The starting design was an antibody Fv set against the protein component of bacterial ribonuclease P. Its long CDR-H3 loop lay along a strand of the target, backbone to backbone, with the other heavy-chain loops and the light chain touching the surrounding surface. All structures and outcomes described here were computed, and none was measured in a laboratory.

Target sequence: MDNDLYLKISSSTKQTFNHANKLIQKNLRVLYMDNGLSHSRIAIQISKKAVKLAVTRNRIRRTIRESFRSILTELPPYDMLVLITSKISSEKHEISDILMQEWILSIKSLQQYQS

Starting design: VH: EVQLVESGGGLVQPGRSLRLSCAASGFKFRRYTMHWVRQAPGKGLEWVSGIDGRGTFTGYADSVKGRFIISRDNAKNSLHLQMNSLRVEDTALYYCAKDRVRVIILGGFYLPFTLGVWGQGTTVTVSS VL: QSVLTQPPSVSGAPGQRVTISCTGSSSNFDDDNDVHWYQQLPGTAPKLLIYDNNNRPSGVPDRFSGSKSGTSASLAITGLQAEDEADYYCQSLDADNDLNVFGGGTRLTVL

The predicted pose of the binder on its target:
Amino acid sequence: MDNDLYLKISSSTKQTFNHANKLIQKNLRVLYMDNGLSHSRIAIQISKKAVKLAVTRNRIRRTIRESFRSILTELPPYDMLVLITSKISSEKHEISDILMQEWILSIKSLQQYQS
Amino acid sequence: EVQLVESGGGLVQPGRSLRLSCAASGFKFRRYTMHWVRQAPGKGLEWVSGIDGRGTFTGYADSVKGRFIISRDNAKNSLHLQMNSLRVEDTALYYCAKDRVRVIILGGFYLPFTLGVWGQGTTVTVSS
Amino acid sequence: QSVLTQPPSVSGAPGQRVTISCTGSSSNFDDDNDVHWYQQLPGTAPKLLIYDNNNRPSGVPDRFSGSKSGTSASLAITGLQAEDEADYYCQSLDADNDLNVFGGGTRLTVL
């Protein structure tokens, strides 16, 4: 079941998301589309340009994945790609908090704008 | 079928105003960012203005900022462009265009868009 | 302020390959700025031809392709046909001004 929640990023997965709807924040984007399944799935792409340290990128991925699991039953079944790929101008110690706030607001918006 | 039909063009004198409309059908209008793009006779395409689905985020080209006001009426499925203080260089064919996908903007800058469906345009001529 | 630069015209013989360039600056053409292409046949409204650098909408033949590298994007047309004679525009974000801009357009002539 948990393995069904996470998409692997490949050329075919990225090509599928080129048709997806977009939700845009200052420092992250969420590409999303109906998947025809019984549950949502997620992939997270964080570039070195956006978040330099690998340990920080892994912590952000884990935190977003935990948040996703906690709201899984509250979303329509979407395939989602979270993109954190642009340089972030904030202080390094603030980056994780900024990204989590933007993620939470993104999820709330997707819950309100269903189907 | 998605359709966009522009109207309200005409001949006006410099300094006057004109209001363009775009009637939209065949899609859930309130979900999509909408745009105006113009093309002067014999010239290229120029993005003029855009507005998000809720009407809370708007953008304008520098050439029209402060003179043009984009708006939408989601109850009537219509997009509008109020053009004030018109100049000769505003003479163009004005297109209404729909973003290809739904875009929700919650923060940051006005991001790039793709104009998936275009109307046929309405002609504005500004001449003394 | 940045402008997307396209050659004013290109030409090719039927069956040949042509490319149309679209050149910006590093502030326009970073990893987050996608390039889109529009075809405008004579006397008609523009039509989306390529989006997000290299994707074709349904109904666009696979002889049209796009790419982006550095400060340049390219539209390639292989197997050139008479009906490809049109004006072609690139579009992207001008990140310096947070404005969407079109290139100046390229007239393709099929010889």

Binder residues carry H: or L: for the heavy or light chain, and target residues have no prefix. Numbering is sequential along each chain and follows no antibody scheme.

In CDR-H3, H:Arg102, H:Ile104 and H:Leu106 paired with the backbone of Lys22 and Ile24, while also resting against Asn21, Leu23, Gln25 and the helix bearing Ser109 and Tyr113. H:Arg31 and H:Arg54 reached the target's C-terminal end. The light chain met Asn18, His19, Lys49, Thr85 and Ser86. This design was the first incumbent, the running best on which each mutant was built and against which it was judged.

The first mutant had glutamine in place of L:Asn55, a CDR-L2 residue that lay against Asn18 and hydrogen-bonded to it. Should the binder carry this edit, its affinity was predicted to hold steady. Glutamine made the same contacts, suggesting that the site could accommodate an amide of either length. Asparagine stayed.

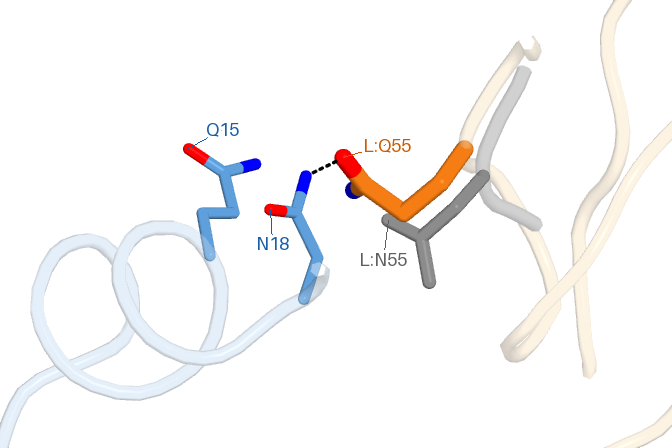
Glutamine (orange) in place of L:Asn55 (gray), with the target's Gln15 and Asn18 in blue. Here and below, any dashes link polar atoms that lie close in one sampled model; the text counts only contacts that most of the models share.

Next came lysine in place of H:Arg31, which reached from CDR-H1 to hydrogen-bond with the backbone of Ser115. The change seemed to do nothing for predicted binding. Lysine leaned on Tyr113, bonded to it through its own backbone, and also bonded to the backbone of Gln114 and Ser115. Meanwhile H:Arg102 lost its bond to Tyr113 and H:Val103 came away from Ile24, so gains and losses may have cancelled. The edit was not adopted.

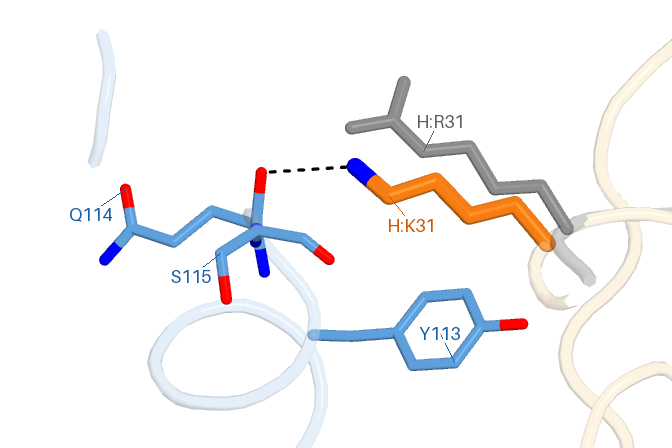
Lysine in place of H:Arg31, beside Tyr113, Gln114 and Ser115.

Another mutant put valine in place of H:Ile104, which paired with Lys22 and Ile24 in the middle of the strand and nestled against Leu23 and Tyr113. The computed verdict was reduced binding. The mutant could not be placed on the target with confidence, so its contacts were unknown. Valine is one carbon smaller and may have underfilled the hydrophobic space between strand and helix.

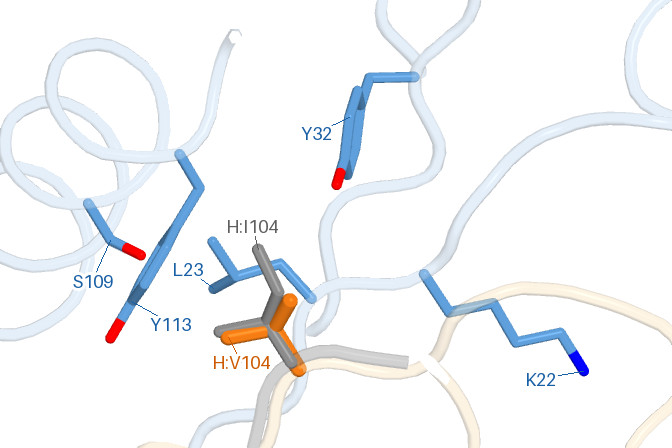
Valine in place of H:Ile104, with Lys22, Leu23, Tyr32, Ser109 and Tyr113.

In CDR-L1, glutamine went in place of L:Asp32, a hydrogen-bond partner of Thr85 and Ser86. With this edit, affinity was expected to stay about level. Glutamine bonded to Arg29 and Ser86, apparently an even trade of polar partners, and the incumbent kept its aspartate.

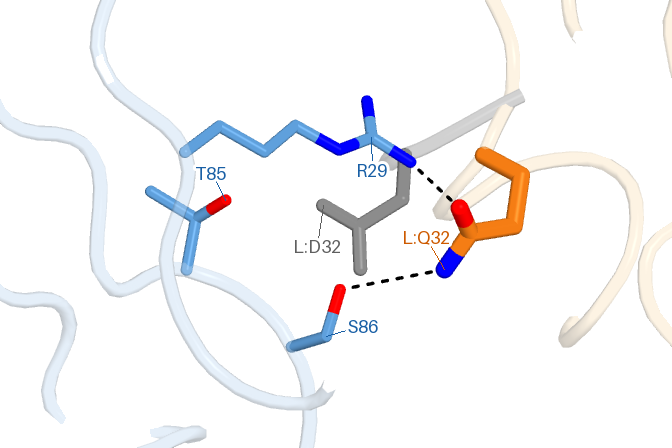
Glutamine in place of L:Asp32, near Arg29, Thr85 and Ser86.

Glutamate was then tried in place of H:Val103, which rested on Ile24 from within the paired stretch of CDR-H3. The change seemed to hurt predicted binding badly, and no reliable pose emerged. A charge beside a hydrophobic side chain is costly to shield from water, and glutamate favors a strand less than valine does. Either could have contributed.

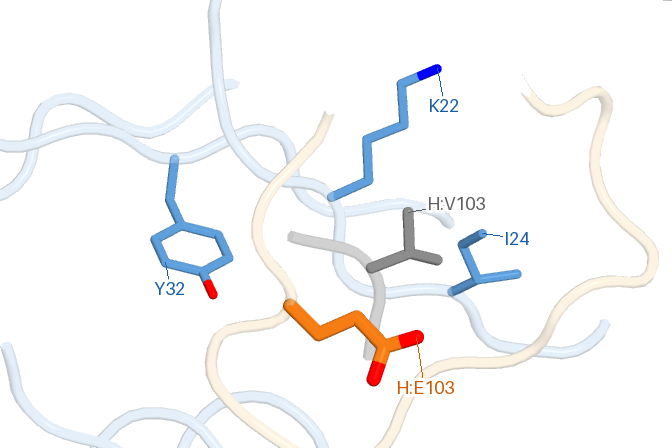
Glutamate in place of H:Val103, laid onto the incumbent's pose, with Lys22, Ile24 and Tyr32.

The following mutant had threonine in place of H:Val101, a CDR-H3 residue in contact with Ala20. The modelled verdict was weaker binding, and the mutant's position on the target was uncertain. Threonine has nearly the shape of valine but exchanges a methyl for a hydroxyl, so the likely cause was polarity at a spot suited to a nonpolar group.

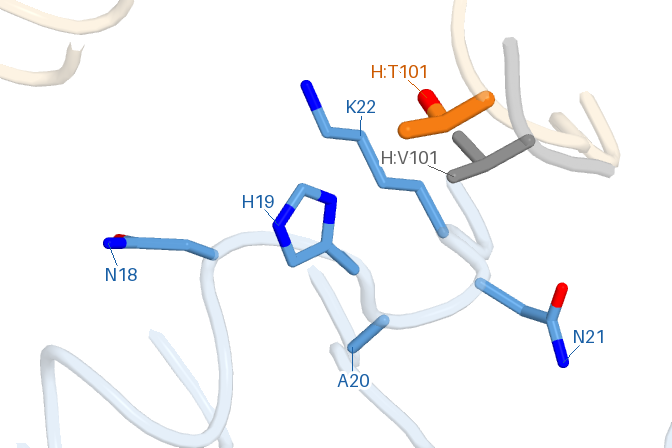
Threonine in place of H:Val101, alongside the target from Asn18 to Lys22.

Leucine was tried in place of H:Arg102. The arginine had made backbone hydrogen bonds to Asn21 and Lys22, lain against Asn21 and Tyr113, and bonded to the backbone of Tyr113. Should the binder carry leucine here, its affinity was predicted to fall. No trustworthy pose was found. Leucine presumably gave up arginine's reach and polar bond without supplying a compensating fit, and the starting design remained the incumbent.

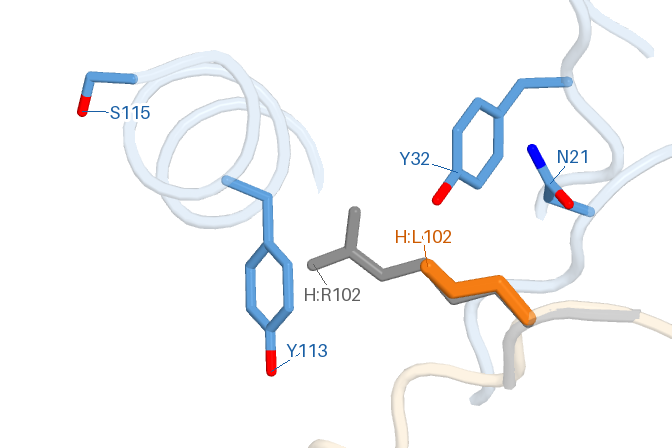
Leucine in place of H:Arg102, with Asn21, Tyr32, Tyr113 and Ser115.

The same site then received isoleucine in place of H:Arg102, with the same contacts to Asn21, Lys22 and Tyr113 at stake. The change seemed to help predicted binding, and this mutant became the incumbent. Isoleucine preserved the bonds to Asn21 and Lys22 and still lay against Asn21, but did not engage Tyr113. H:Val101 gained contact with Asn21, while H:Val103 lost Ile24. Since leucine had done worse, hydrophobicity alone was an unlikely explanation. Isoleucine branches at its beta carbon, which favors an extended backbone and may have steadied the strand pairing.

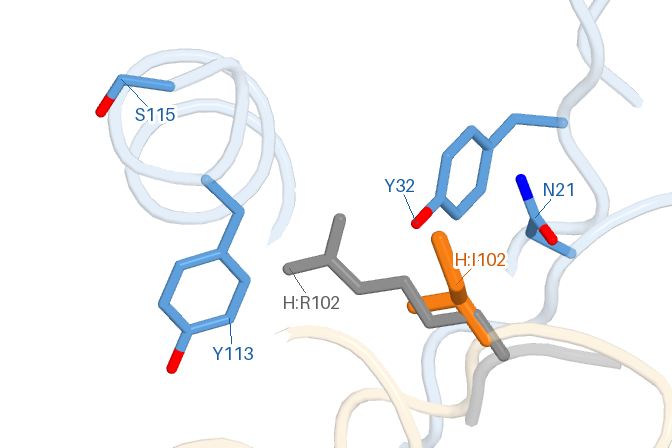
Isoleucine in place of H:Arg102, with Asn21, Tyr32, Tyr113 and Ser115.

Lysine in place of H:Arg31 was tested on this new incumbent, where the arginine only grazed Tyr113 and Gln114. The computed verdict was improved binding, and the edit was carried forward. Lysine settled against Tyr113 and made a backbone hydrogen bond to it, and H:Ile102 now reached that tyrosine too. The same edit had been neutral alongside H:Arg102, so its value appeared to depend on which other side chain shared the space around Tyr113.

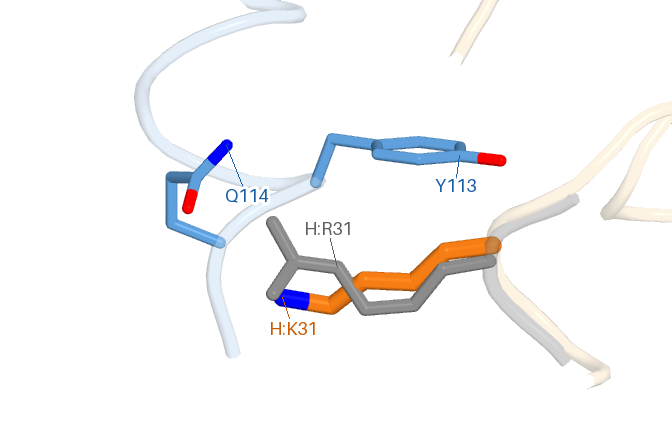
Lysine in place of H:Arg31, beside Tyr113 and Gln114.

Farther along CDR-H3, tyrosine went in place of H:Phe109, which had no lasting contact with the target. Should the binder carry it, affinity was expected to remain much the same. Tyrosine merely brushed Lys26, and H:Lys31 lost its backbone bond to Tyr113. The added hydroxyl seemed to find no firm partner, and phenylalanine was retained.

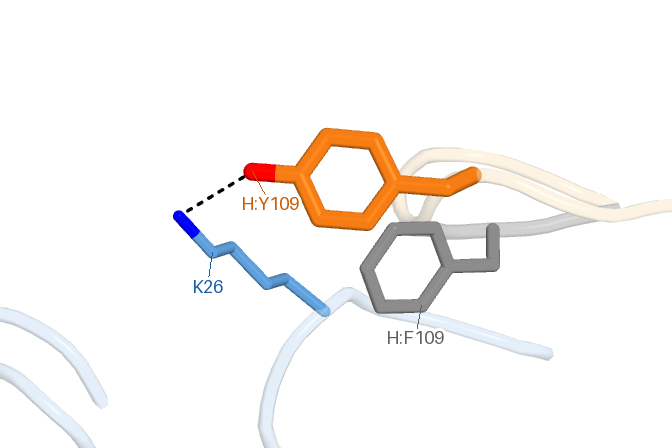
Tyrosine in place of H:Phe109, near Lys26.

In CDR-H2, asparagine went in place of H:Asp52, another residue without a consistent target contact. The change seemed to do great harm to predicted binding. Asparagine did not engage the target either, but the H:Lys31 backbone bond to Tyr113, the H:Ile102 contact with Tyr113 and a salt bridge that L:Asp32 had formed with Arg29 all disappeared. No direct contact explained this. The aspartate's charge may have helped hold the binder's own loops in position, and the edit was dropped.

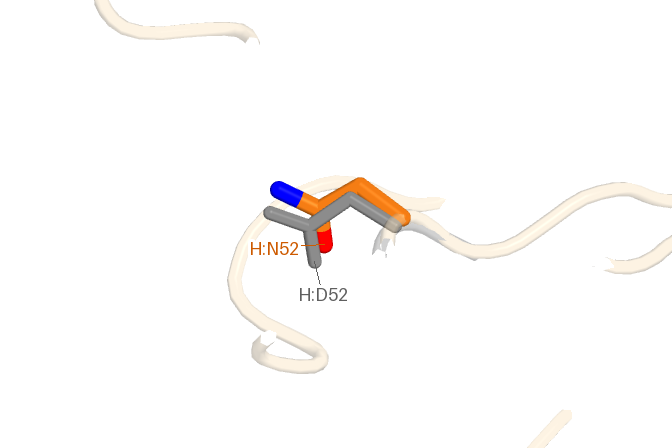
Asparagine in place of H:Asp52, with no target residue near enough to be drawn.

The next mutant had phenylalanine in place of H:Ile102, which bonded through its backbone to Asn21 and Lys22 and touched Asn21 and Tyr113. The modelled verdict was sharply reduced binding, with no dependable pose to inspect. The ring may have been too bulky for the site, and like leucine it lacked the beta branch. Isoleucine stayed.

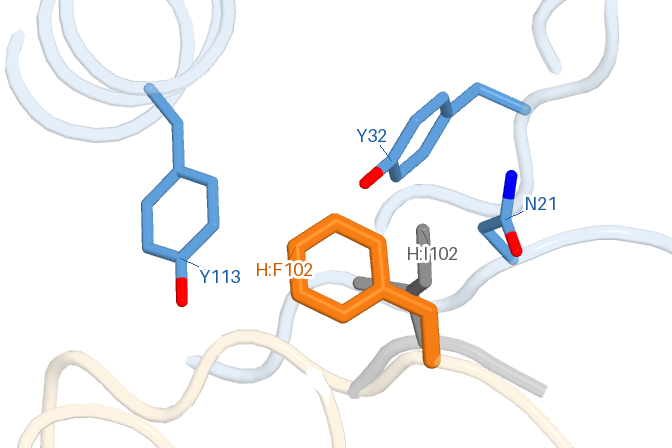
Phenylalanine in place of H:Ile102, with Asn21, Tyr32 and Tyr113.

Valine was put in place of H:Leu106, which paired with the backbone of Ile24 and lay against Leu23, Gln25 and Ser109. With valine there, affinity was predicted to rise, and the mutant became the incumbent. Valine gave up Ser109 but kept the rest, while H:Ile105 gained contact with Ile24 and H:Gly107 a backbone hydrogen bond to Gln25. A shorter, beta-branched side chain probably let this end of the loop lie closer along the target strand.

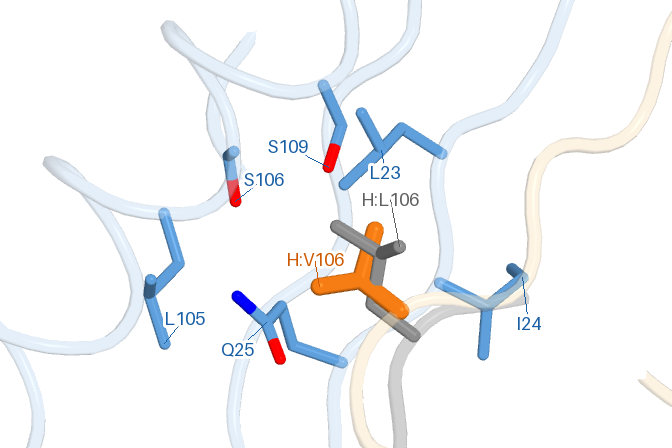
Valine in place of H:Leu106, with Leu23, Ile24, Gln25, Leu105, Ser106 and Ser109 of the target.

Methionine was then tried in place of H:Ile102, still bonded to Asn21 and Lys22 and resting on Asn21 and Tyr113. The change seemed to hurt severely in the prediction and was discarded. Methionine maintained the strand contacts but lost Tyr113. That loss may not have been the whole reason, because isoleucine had helped even before it reached Tyr113. A flexible, unbranched side chain probably also braced the backbone less well.

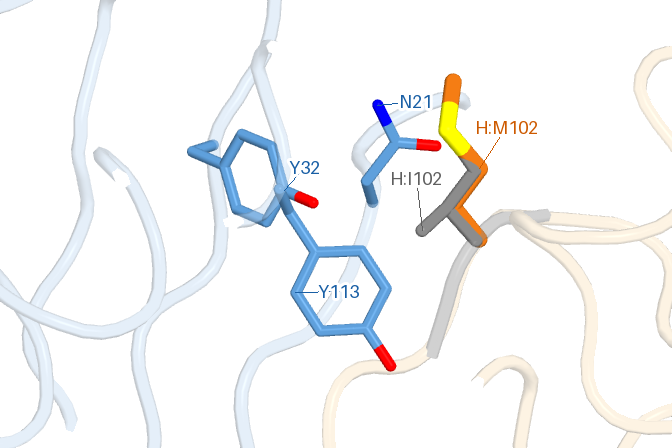
Methionine in place of H:Ile102, with Asn21, Tyr32 and Tyr113.

In CDR-L2, glycine went in place of L:Asn54, which had no stable hold on the target. The computed verdict was essentially unchanged binding. Glycine formed no lasting contact either, suggesting that the side chain contributed little, and the incumbent stood.

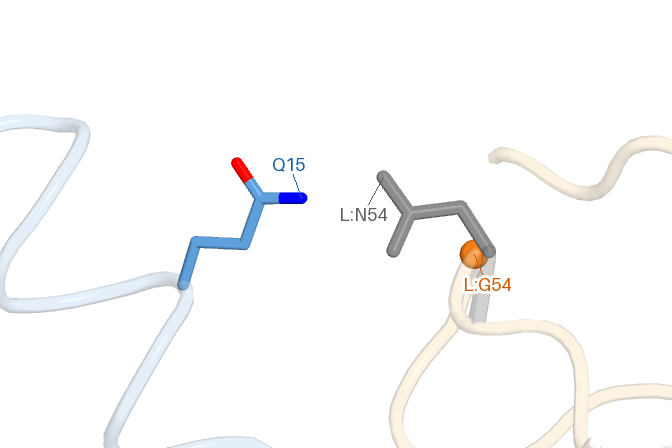
Glycine in place of L:Asn54, near Gln15.

Tryptophan was put in place of H:Gly107, whose backbone hydrogen-bonded to Ile24 and Gln25. Should the binder carry this edit, its affinity was predicted to drop. Tryptophan kept the Ile24 bond and lay against Lys26, but the Gln25 bond vanished. H:Ile105 also left Ile24, and L:Asp32 lost its links to Arg29 and Thr85. The large ring seemed to gain its contact by disturbing its neighbors, and glycine was kept.

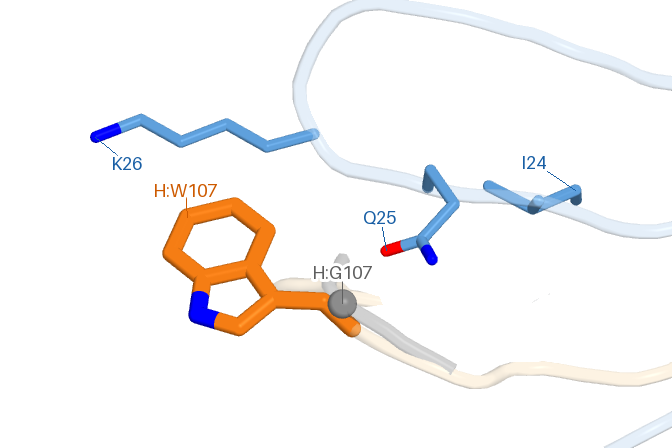
Tryptophan in place of H:Gly107, with Ile24, Gln25 and Lys26.

The best design overall carried isoleucine in place of H:Arg102, lysine in place of H:Arg31 and valine in place of H:Leu106. It was predicted to bind far better than the starting design, although confidence in its modelled interface was only moderate.

Final design: VH: EVQLVESGGGLVQPGRSLRLSCAASGFKFRKYTMHWVRQAPGKGLEWVSGIDGRGTFTGYADSVKGRFIISRDNAKNSLHLQMNSLRVEDTALYYCAKDRVIVIIVGGFYLPFTLGVWGQGTTVTVSS VL: QSVLTQPPSVSGAPGQRVTISCTGSSSNFDDDNDVHWYQQLPGTAPKLLIYDNNNRPSGVPDRFSGSKSGTSASLAITGLQAEDEADYYCQSLDADNDLNVFGGGTRLTVL

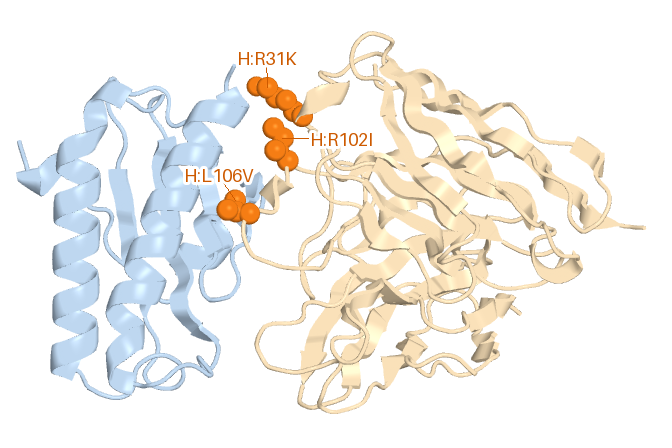
The whole final complex, with the target in pale blue, the binder in pale orange and the side chains that differ from the start as orange spheres.

The predictions favored a binder whose CDR-H3 ran as a strand along Asn21 to Gln25, held by backbone hydrogen bonds and lined with nonpolar, beta-branched side chains. Size mattered position by position: H:Ile102 and H:Ile104 reached Tyr113, the smaller H:Val106 suited Leu23 and Gln25, and H:Val101 covered Ala20 and Asn21. Tyr113 was the other focus, also engaged by H:Arg54 and by H:Lys31, which was preferred to arginine only once H:Ile102 was present. The light chain supplied a polar rim, with L:Asp31, L:Asp32 and L:Asp52 forming salt bridges to Lys49, Arg29 and Lys22 respectively, and the few edits tried on that chain made little difference.

The predictions disfavored a polar replacement for H:Val101, a negative charge in place of H:Val103, a shorter side chain at H:Ile104 and a bulky one at H:Gly107. Leucine, phenylalanine and methionine were all poor alternatives to H:Ile102, hydrophobic though they are. The predictions also favored keeping the carboxylate of H:Asp52, even though it had no steady contact with the target.